# Fitting a minibinder to a 4'-phosphopantetheinyl transferase

This site mixes exposed aromatic rings with long, positively charged side chains. Rings favor shelter from water, while charges need water or a polar partner, so a binder has to cover one without stranding the other. The target is a 4'-phosphopantetheinyl transferase superfamily protein from Entomospira, possibly just one domain of it, and the binder has 66 residues.

Target sequence: MISDVISIGHDICLIDRFEPLLYREAFLKTIFGDEELNQAESRNQYKSQYLAGSWVAKESLSKAFGLGIFDWYLPDAQWLHSQQKGGRMWFFTETCGLNPRGYIVKTSVSYESNLASAVTIVLKS

Starting binder: DETIELPFRLRGHRFRLIIRDDRVRVFRVGEDGDETEIAKFPFPNRRDEEEVIEVVRDMLEFFGFI

Predicted structure:
Amino acid sequence: MISDVISIGHDICLIDRFEPLLYREAFLKTIFGDEELNQAESRNQYKSQYLAGSWVAKESLSKAFGLGIFDWYLPDAQWLHSQQKGGRMWFFTETCGLNPRGYIVKTSVSYESNLASAVTIVLKS
Amino acid sequence: DETIELPFRLRGHRFRLIIRDDRVRVFRVGEDGDETEIAKFPFPNRRDEEEVIEVVRDMLEFFGFI
Repeated sequence: MISDVISIGHDICLIDRFEPLLYREAFLKTIFGDEELNQAESRNQYKSQYLAGSWVAKESLSKAFGLGIFDWYLPDAQWLHSQQKGGRMWFFTETCGLNPRGYIVKTSVSYESNLASAVTIVLKS
Repeated sequence: DETIELPFRLRGHRFRLIIRDDRVRVFRVGEDGDETEIAKFPFPNRRDEEEVIEVVRDMLEFFGFI
């Protein structure tokens, strides 16, 4: 039995950091998964906010697992809108370097003006 | 299994890329030639040097290395 682990990660980001990057597809694919990019594209004028939310969520997630942002393949964890849940939730690939299996991961993202902020809490399941 | 090394300059800063095993390592090169690794990331199926440089430039700007 793996012991319970409680950890927290937080990050904040300017939404406008993504404005000059909206069409830099090769770069965006190093951060975001294909479905994240598909959903972001459907947001029209809110694309930068959507991407910033995904970014800050991934940063907070990385911190909660004690890894640097360059220590794992970021597209392996997608922060996706789900109509069934009425919000965004994590979808992890089986090969995700964070090794999230066996944990309960909760992330909340908030926006204010030009800021996106995320908190991630990791609990043993 | 080949290692590709690419020097480049951006906004007066010197950088060196090392590409091996579908991974890119980015080094800043100081005035004395000292190198500091500032980033590394997976880059599967990268064989186009121009695309790698374009992505690294975007990364450098996004993370504030330049």

All structures and effects on binding described here come from a predictive model, not from experiments.

At the start, the binder's helix lies along a largely helical patch of the target that includes Arg17, Phe18, Leu21, Ala26, Phe27 and Trp55, with Arg24 in a loop. The binder's fourth strand meets target loop residues Phe70 and Tyr73. In each round, a script edits the best design so far, which also serves as the comparison.

## 1. A loop and the helix

What comes of p.Phe43Tyr/p.Arg46Gln/p.Glu54Ser/p.Arg57Asn? Predicted affinity stays about the same, and the edits are not kept. Binder loop positions 43 and 46 and helix position 57 have no lasting hold on the target before or after. Ser54 forms a hydrogen bond to target Arg24, which Glu54 only grazed. Other contacts come and go, with no clear net benefit.

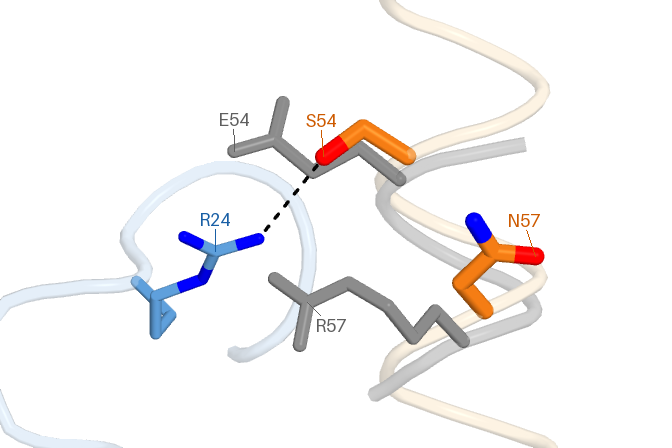
The p.Glu54Ser/p.Arg57Asn edits near target Arg24, with old side chains gray, new ones orange and target residues blue. Each close-up shows one of several predicted models, with close polar atoms joined by dashes; the text follows the consensus of the predictions, so the two can differ.

## 2. A pair of charges

How does the binder fare with p.Lys40Asn/p.Glu51Phe? It is expected to be a weaker binder, so both edits are dropped. On the binder's strand, Lys40 brushed target Phe70 and Asp71, while Asn40 brushes only Phe70. On the helix, Phe51 meets target Ala26 just as glutamate did. Losing a positive charge near Asp71 may matter, as may a ring that finds no extra partner.

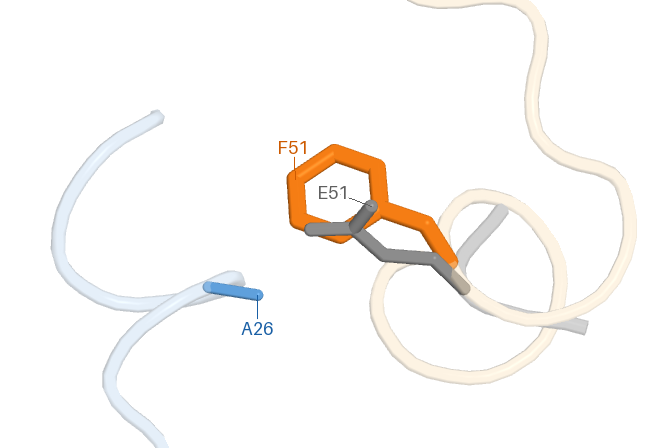
The p.Glu51Phe edit beside target Ala26.

## 3. An acid on the fourth strand

Does p.Thr36Glu make a difference on its own? Predicted binding is essentially unchanged, and the starting design stays. Neither side chain at binder position 36 engages the target, so the new charge has no partner there.

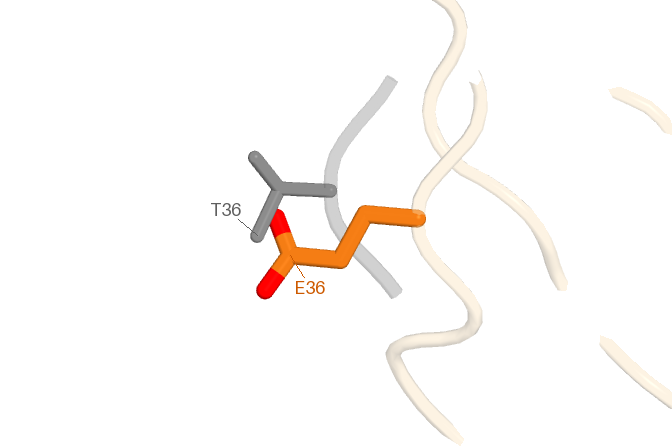
The p.Thr36Glu edit, with no target residue close enough to draw.

## 4. Two phenylalanines

What happens under p.Phe43Arg/p.Phe62Met? Predicted affinity falls, and the pair is discarded. Binder Phe62, on the helix, nestled among target Arg17, Phe18, Leu21, Phe27 and Trp55, with a backbone hydrogen bond to Arg17. Phe43 had no regular contact. The model cannot place the variant reliably, so its contacts are unknown. Flexible methionine may fill that aromatic pocket less well than a flat ring, though Arg43 could contribute.

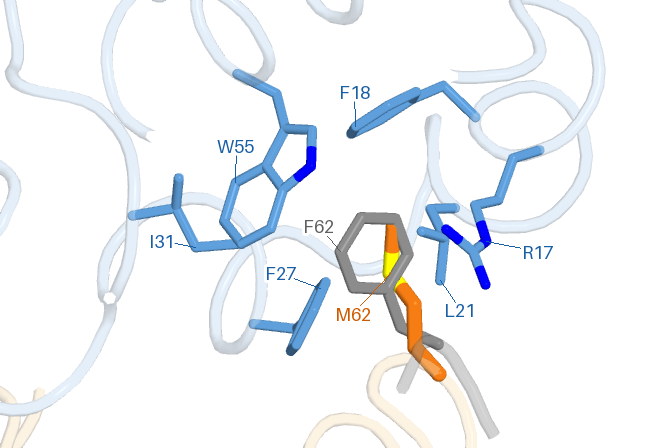
The p.Phe62Met edit among target Arg17, Phe18, Leu21, Phe27, Ile31 and Trp55.

## 5. A charge reversal

Where does p.Asp34Arg lead? Predicted affinity holds roughly level, and the edit is left behind. Binder position 34, on the fourth strand, stays clear of the target with either charge. Binder Lys40 settles against target Phe70, without evident reward.

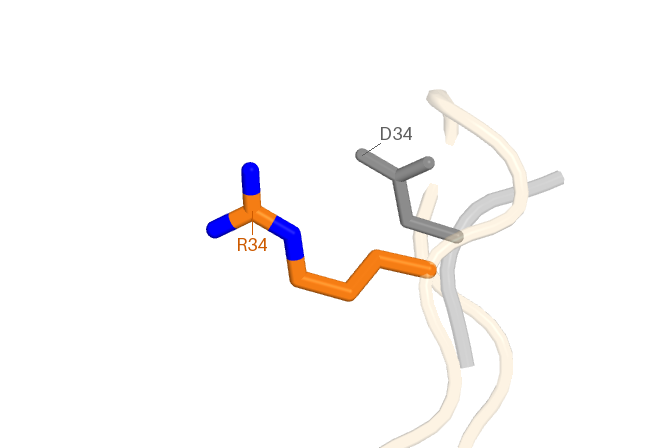
The p.Asp34Arg edit, with no target residue near enough to show.

## 6. Strand and helix together

What is the effect of p.Ala39Gly/p.Lys40Glu/p.Pro42Val/p.Phe62Met? The result is a poorer predicted binder with an uncertain placement, and it is set aside. Binder Ala39 rested on target Phe70, Pro42 on Tyr73, and Lys40 lay near Phe70 and Asp71. Glycine removes a methyl group, glutamate could repel Asp71, valine frees a backbone that proline restrained, and the ring at 62 is gone again. Any of these could be responsible.

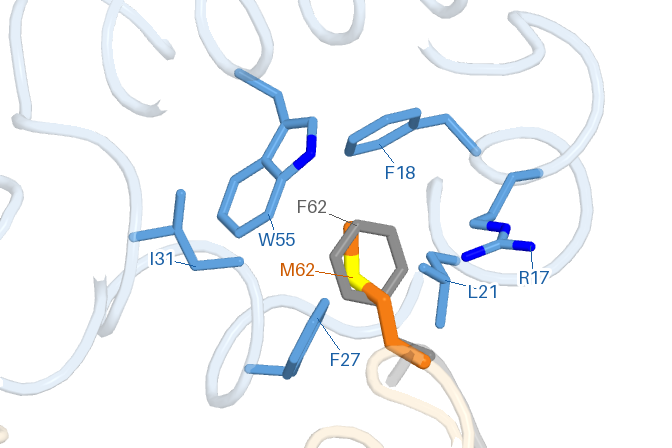
The p.Phe62Met edit with target Arg17, Phe18, Leu21, Phe27, Ile31 and Trp55.

## 7. Neighbors on the helix

How does p.Phe62Gln/p.Phe63Tyr turn out? Predicted binding is much weaker, and the starting design remains. Binder Phe62 occupied its pocket while Phe63 leaned against target Trp55, Ile69 and Phe70. No dependable arrangement emerges for the variant. Both edits bring polar groups to a greasy surface, where shedding water is probably costly.

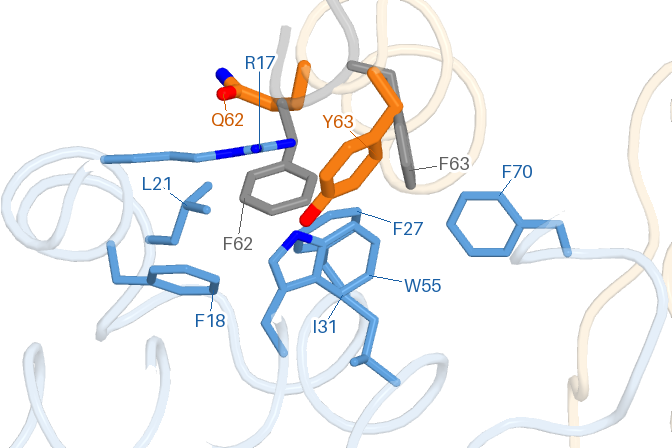
The p.Phe62Gln/p.Phe63Tyr edits with target Arg17, Phe18, Leu21, Phe27, Ile31, Trp55 and Phe70.

## 8. Nonpolar side chains for charged ones

What follows from p.Lys40Met/p.Glu54Val? Predicted affinity decreases, so neither edit is retained. Binder Met40 still skims target Phe70 but no longer Asp71, and Val54 loses glutamate's faint contact with target Arg24. Each edit removes a charge near an opposite one, which may explain the decline. Valine also tends to suit helices poorly.

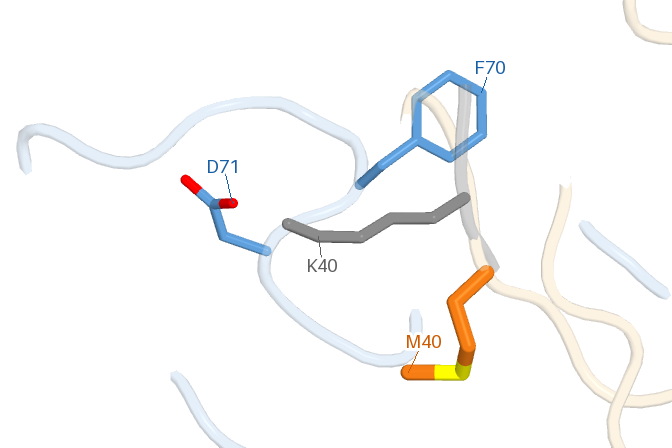
The p.Lys40Met edit near target Phe70 and Asp71.

## 9. Along one face of the helix

And p.Met59Ala/p.Phe62Tyr? This variant is expected to be a weaker binder and is not adopted. Binder Met59 spanned target Phe27 and Phe70, a reach alanine lacks. Tyrosine keeps the ring at 62 but adds a hydroxyl that the pocket may not accommodate. The modelled position is too uncertain to confirm either idea.

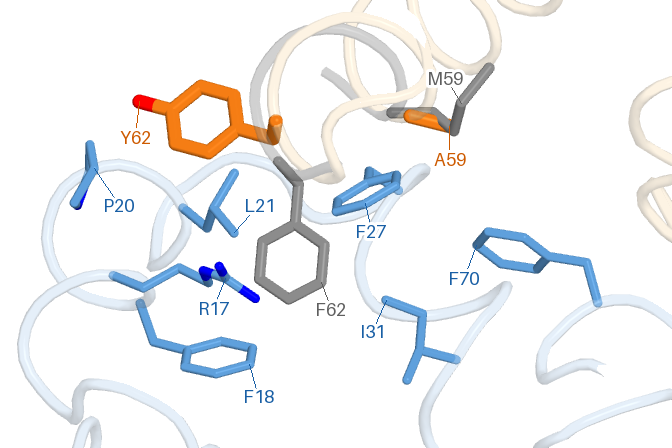
The p.Met59Ala/p.Phe62Tyr edits with target Arg17, Phe18, Pro20, Leu21, Phe27, Ile31 and Phe70.

## 10. Two places on the fourth strand

What does p.Thr36Glu/p.Pro42Gln do? Predicted affinity rises sharply, and this becomes the best design so far. Binder Glu36 remains away from the target, and Gln42 lies against target Tyr73 as proline did. Nearby, binder Lys40 now rests on Phe70 and forms a salt bridge with Asp71, while Pro44 reaches Tyr73.

Since p.Thr36Glu alone was neutral in round 3, glutamine is the likelier cause. Proline lacks a backbone NH and restricts a strand's shape, so replacing it may let this segment fit the target loop better.

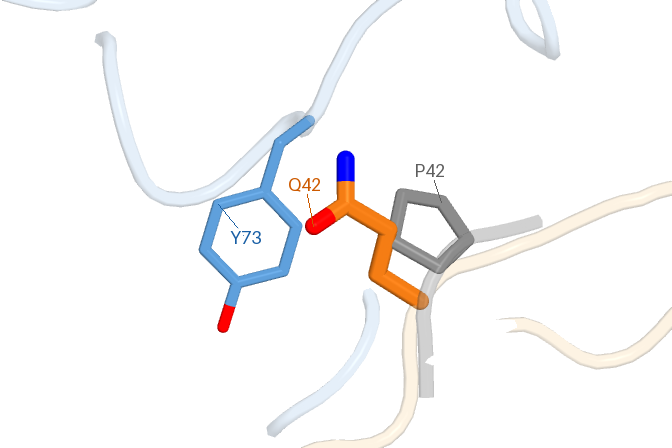
The p.Pro42Gln edit beside target Tyr73.

## 11. One hydroxyl

How does the binder respond to p.Phe43Tyr alone? Predicted binding is weaker, and phenylalanine stays. In the current design, binder Phe43 lies against target Thr30. Tyrosine does too, but binder Lys40 slips off Phe70. The hydroxyl may disturb the local fit. The same edit was part of the neutral set in round 1, when this position was not yet engaged.

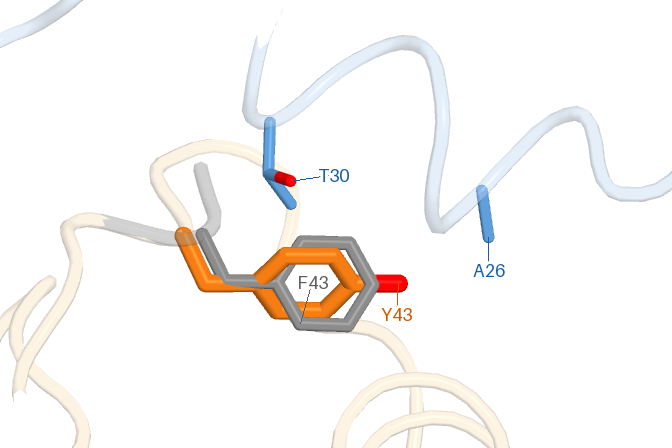
The p.Phe43Tyr edit near target Ala26 and Thr30.

## 12. Changing sign in a loop

What about p.Asp22Arg? The variant is a better predicted binder, and the edit is carried forward. Binder Asp22 was out of contact, whereas the longer arginine just reaches target Tyr73. Binder Pro44 shifts from Tyr73 to Lys29, the salt bridge from Lys40 to Asp71 disappears, and binder Arg47 approaches the like-charged target Lys29. These mixed changes do not readily explain the gain.

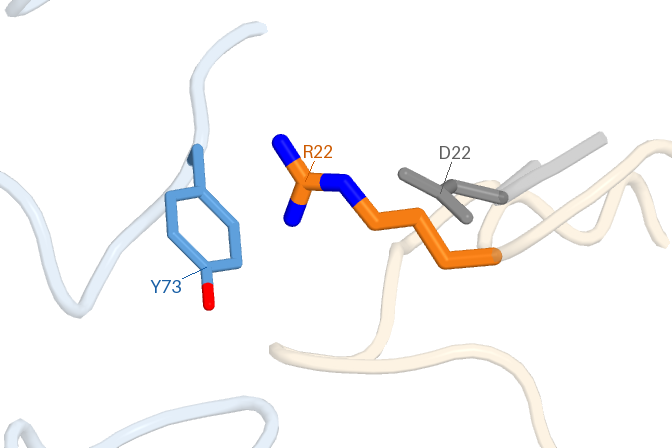
The p.Asp22Arg edit near target Tyr73.

## 13. A methyl and a charge

How much does p.Ala39Gly/p.Glu51Gln matter? Predicted affinity drops steeply, and the pair is rejected. Binder Ala39 sat against target Phe70, which glycine hardly reaches, while Gln51 preserves the contact with Ala26. The missing methyl is the more visible loss, and glycine can also loosen a strand, but the glutamine's share is not isolated.

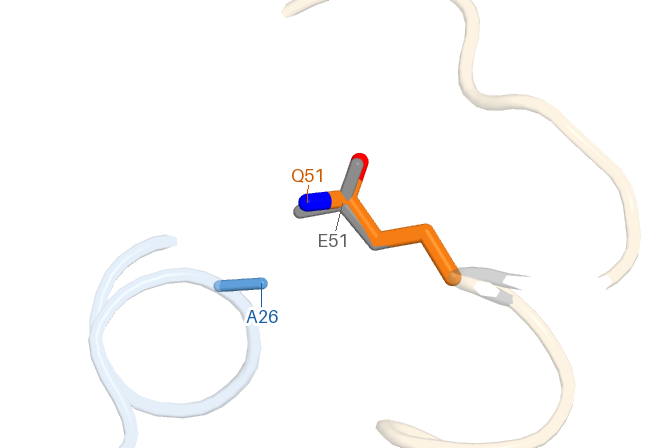
The p.Glu51Gln edit beside target Ala26.

## 14. One helical turn apart

What results from p.Asp58Ser/p.Phe62His? The design is expected to be a far weaker binder and goes no further. Binder Asp58 lay against target Arg24 and Phe27 and formed a salt bridge with Arg24, which serine cannot do. Histidine offers the pocket at 62 a smaller, more polar ring. Both changes are plausible causes, and the model finds no trustworthy placement.

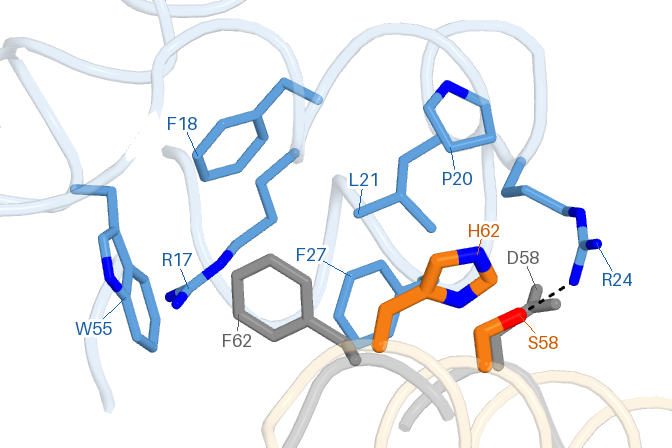
The p.Asp58Ser/p.Phe62His edits with target Arg17, Phe18, Pro20, Leu21, Arg24, Phe27 and Trp55.

## 15. Across the interface

Where does p.Ala39Lys/p.Gln42Asn/p.Met59Leu/p.Phe62Trp leave the binder? Predicted affinity decreases greatly, and none of the edits survives. Binder Lys39 and Asn42 still meet target Phe70 and Tyr73, respectively, and position 59 switches from Phe27 to Phe70. Trp62 keeps its pocket neighbors and adds a hydrogen bond to the backbone of Arg17.

However, binder Lys40 loses Phe70, Asp58 lies less closely against Arg24, and Phe63 loses Ile69. Extra bulk at 39 or 62 may push the surfaces apart, outweighing a new hydrogen bond.

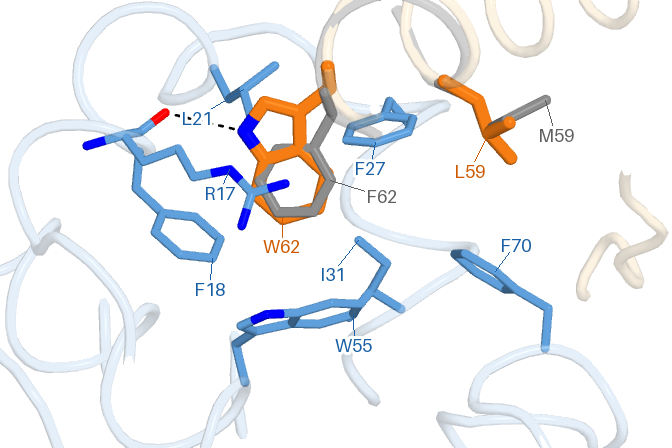
The p.Met59Leu/p.Phe62Trp edits with target Arg17, Phe18, Leu21, Phe27, Ile31, Trp55 and Phe70.

## 16. Two strands and the helix

What is the outcome of p.Ile4Arg/p.Lys40Ala/p.Met59Thr/p.Phe63His? Predicted affinity increases, and all four edits enter the best design so far. Binder position 4, on the first strand, stays off the target. Ala40 and Thr59 only brush target Phe70 and Phe27, respectively, where their predecessors made fuller contact. His63 keeps Trp55 and Phe70 but not Ile69.

Meanwhile, binder Arg23 gains a hydrogen bond to the backbone of Phe70, and Arg47 is no longer close to Lys29. Smaller side chains may allow a better seating, though no single edit can be credited.

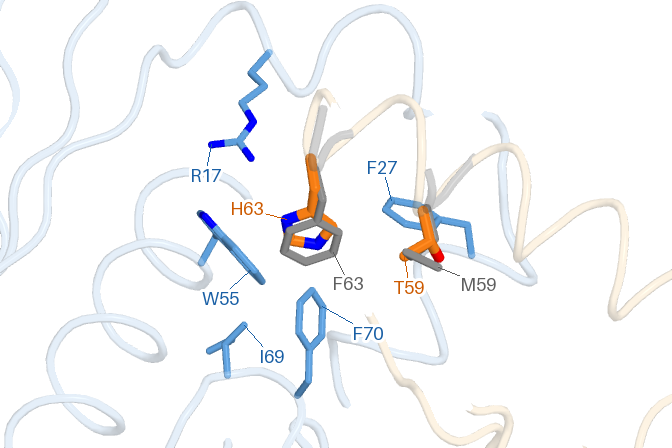
The p.Met59Thr/p.Phe63His edits with target Arg17, Phe27, Trp55, Ile69 and Phe70.

## 17. Leucine on the helix

Does p.Glu51Leu alter the picture? Predicted binding is about as strong as before, and glutamate is kept. Both side chains at binder position 51 touch target Ala26, suggesting that this contact does not need a charge. That also points toward Gly39 as the main liability in round 13.

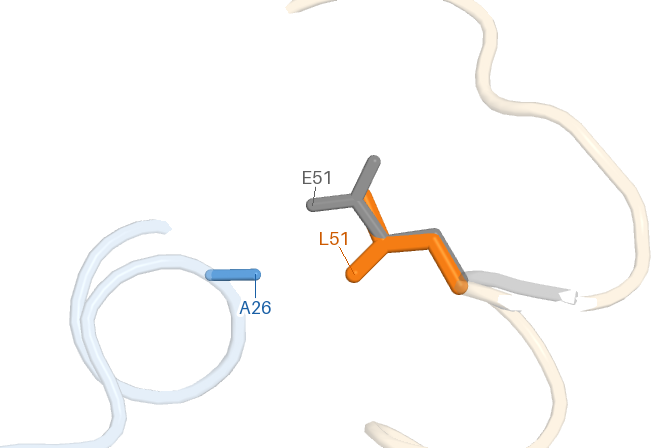
The p.Glu51Leu edit beside target Ala26.

## 18. Two glutamates

What does p.Glu5Arg/p.Glu50Asp bring? Predicted affinity scarcely moves, and the edits are passed over. Binder position 5, on the first strand, and position 50, on the helix, make no sustained contact with the target in either form.

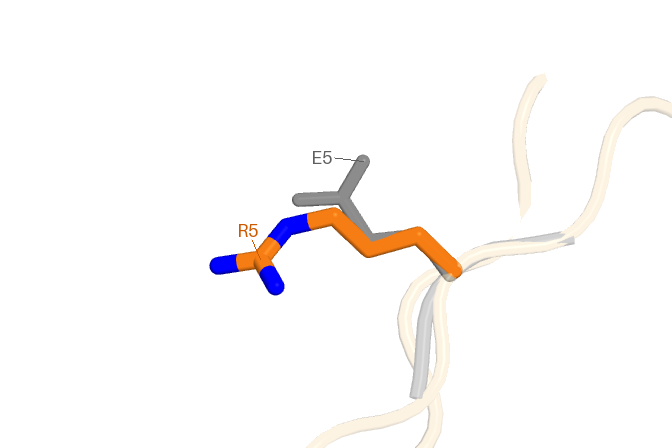
The p.Glu5Arg edit, with no target residue within drawing range.

## 19. Alanine in the loop

How does p.Phe43Ala fare? It gives a poorer predicted binder, so the ring stays. Alanine loses binder Phe43's contact with target Thr30, and the hydrogen bond from binder Arg23 to Phe70 also goes, although Pro44 picks up Ala26. Together with round 11, this suggests that an unmodified phenyl ring helps seat the loop.

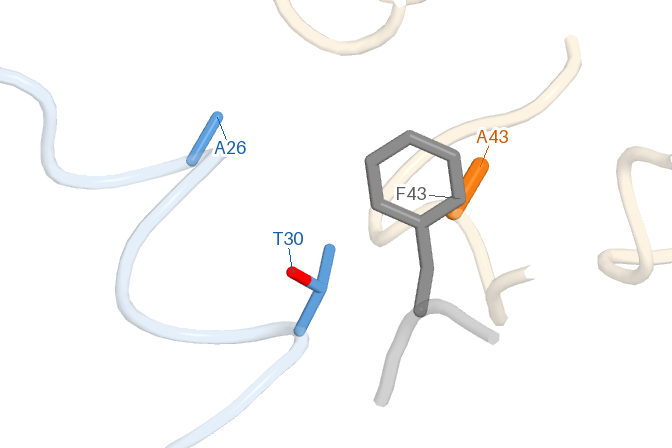
The p.Phe43Ala edit near target Ala26 and Thr30.

## What the target wants

The best design overall comes from round 16 and carries p.Ile4Arg/p.Asp22Arg/p.Thr36Glu/p.Lys40Ala/p.Pro42Gln/p.Met59Thr/p.Phe63His. It is expected to be a much stronger binder than the starting design, and its interface is modelled with confidence.

Final binder: DETRELPFRLRGHRFRLIIRDRRVRVFRVGEDGDEEEIAAFQFPNRRDEEEVIEVVRDTLEFHGFI

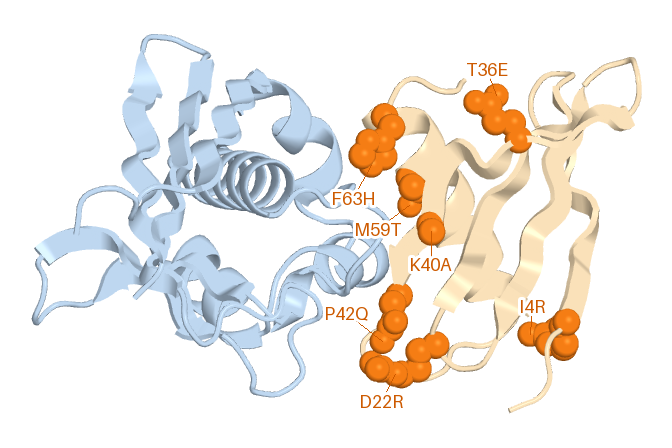
The final complex, with the target pale blue, the binder pale orange and side chains that differ from the start as orange spheres.

On the binder's helix, the predictions favor phenylalanine at 62, among target Arg17, Phe18, Leu21, Phe27 and Trp55. Every variant replacing it has lower predicted affinity, although each also carries other edits. Beside it, the favored design keeps an acid at 58 for target Arg24 and nonpolar Val55 against Ala26 and Phe27. Position 63 can take histidine against Trp55 and Phe70, position 59 can be as small as threonine, and position 51 accepts glutamate or leucine.

On the binder's sheet and loops, the predictions favor alanine at 39 against target Phe70, glutamine over proline at 42 against Tyr73, phenylalanine at 43 against Thr30, and arginine over aspartate at 22. Binder Arg23 and Phe65 also engage Phe70, Phe41 meets Thr30 and Pro44 meets Lys29, though none of these four is varied.

The predictions argue against replacing Phe62, trimming or hydroxylating Phe43, and probably against glycine or a long side chain at 39. They offer little reason to change the charge at binder positions 5 or 34, which do not engage the target.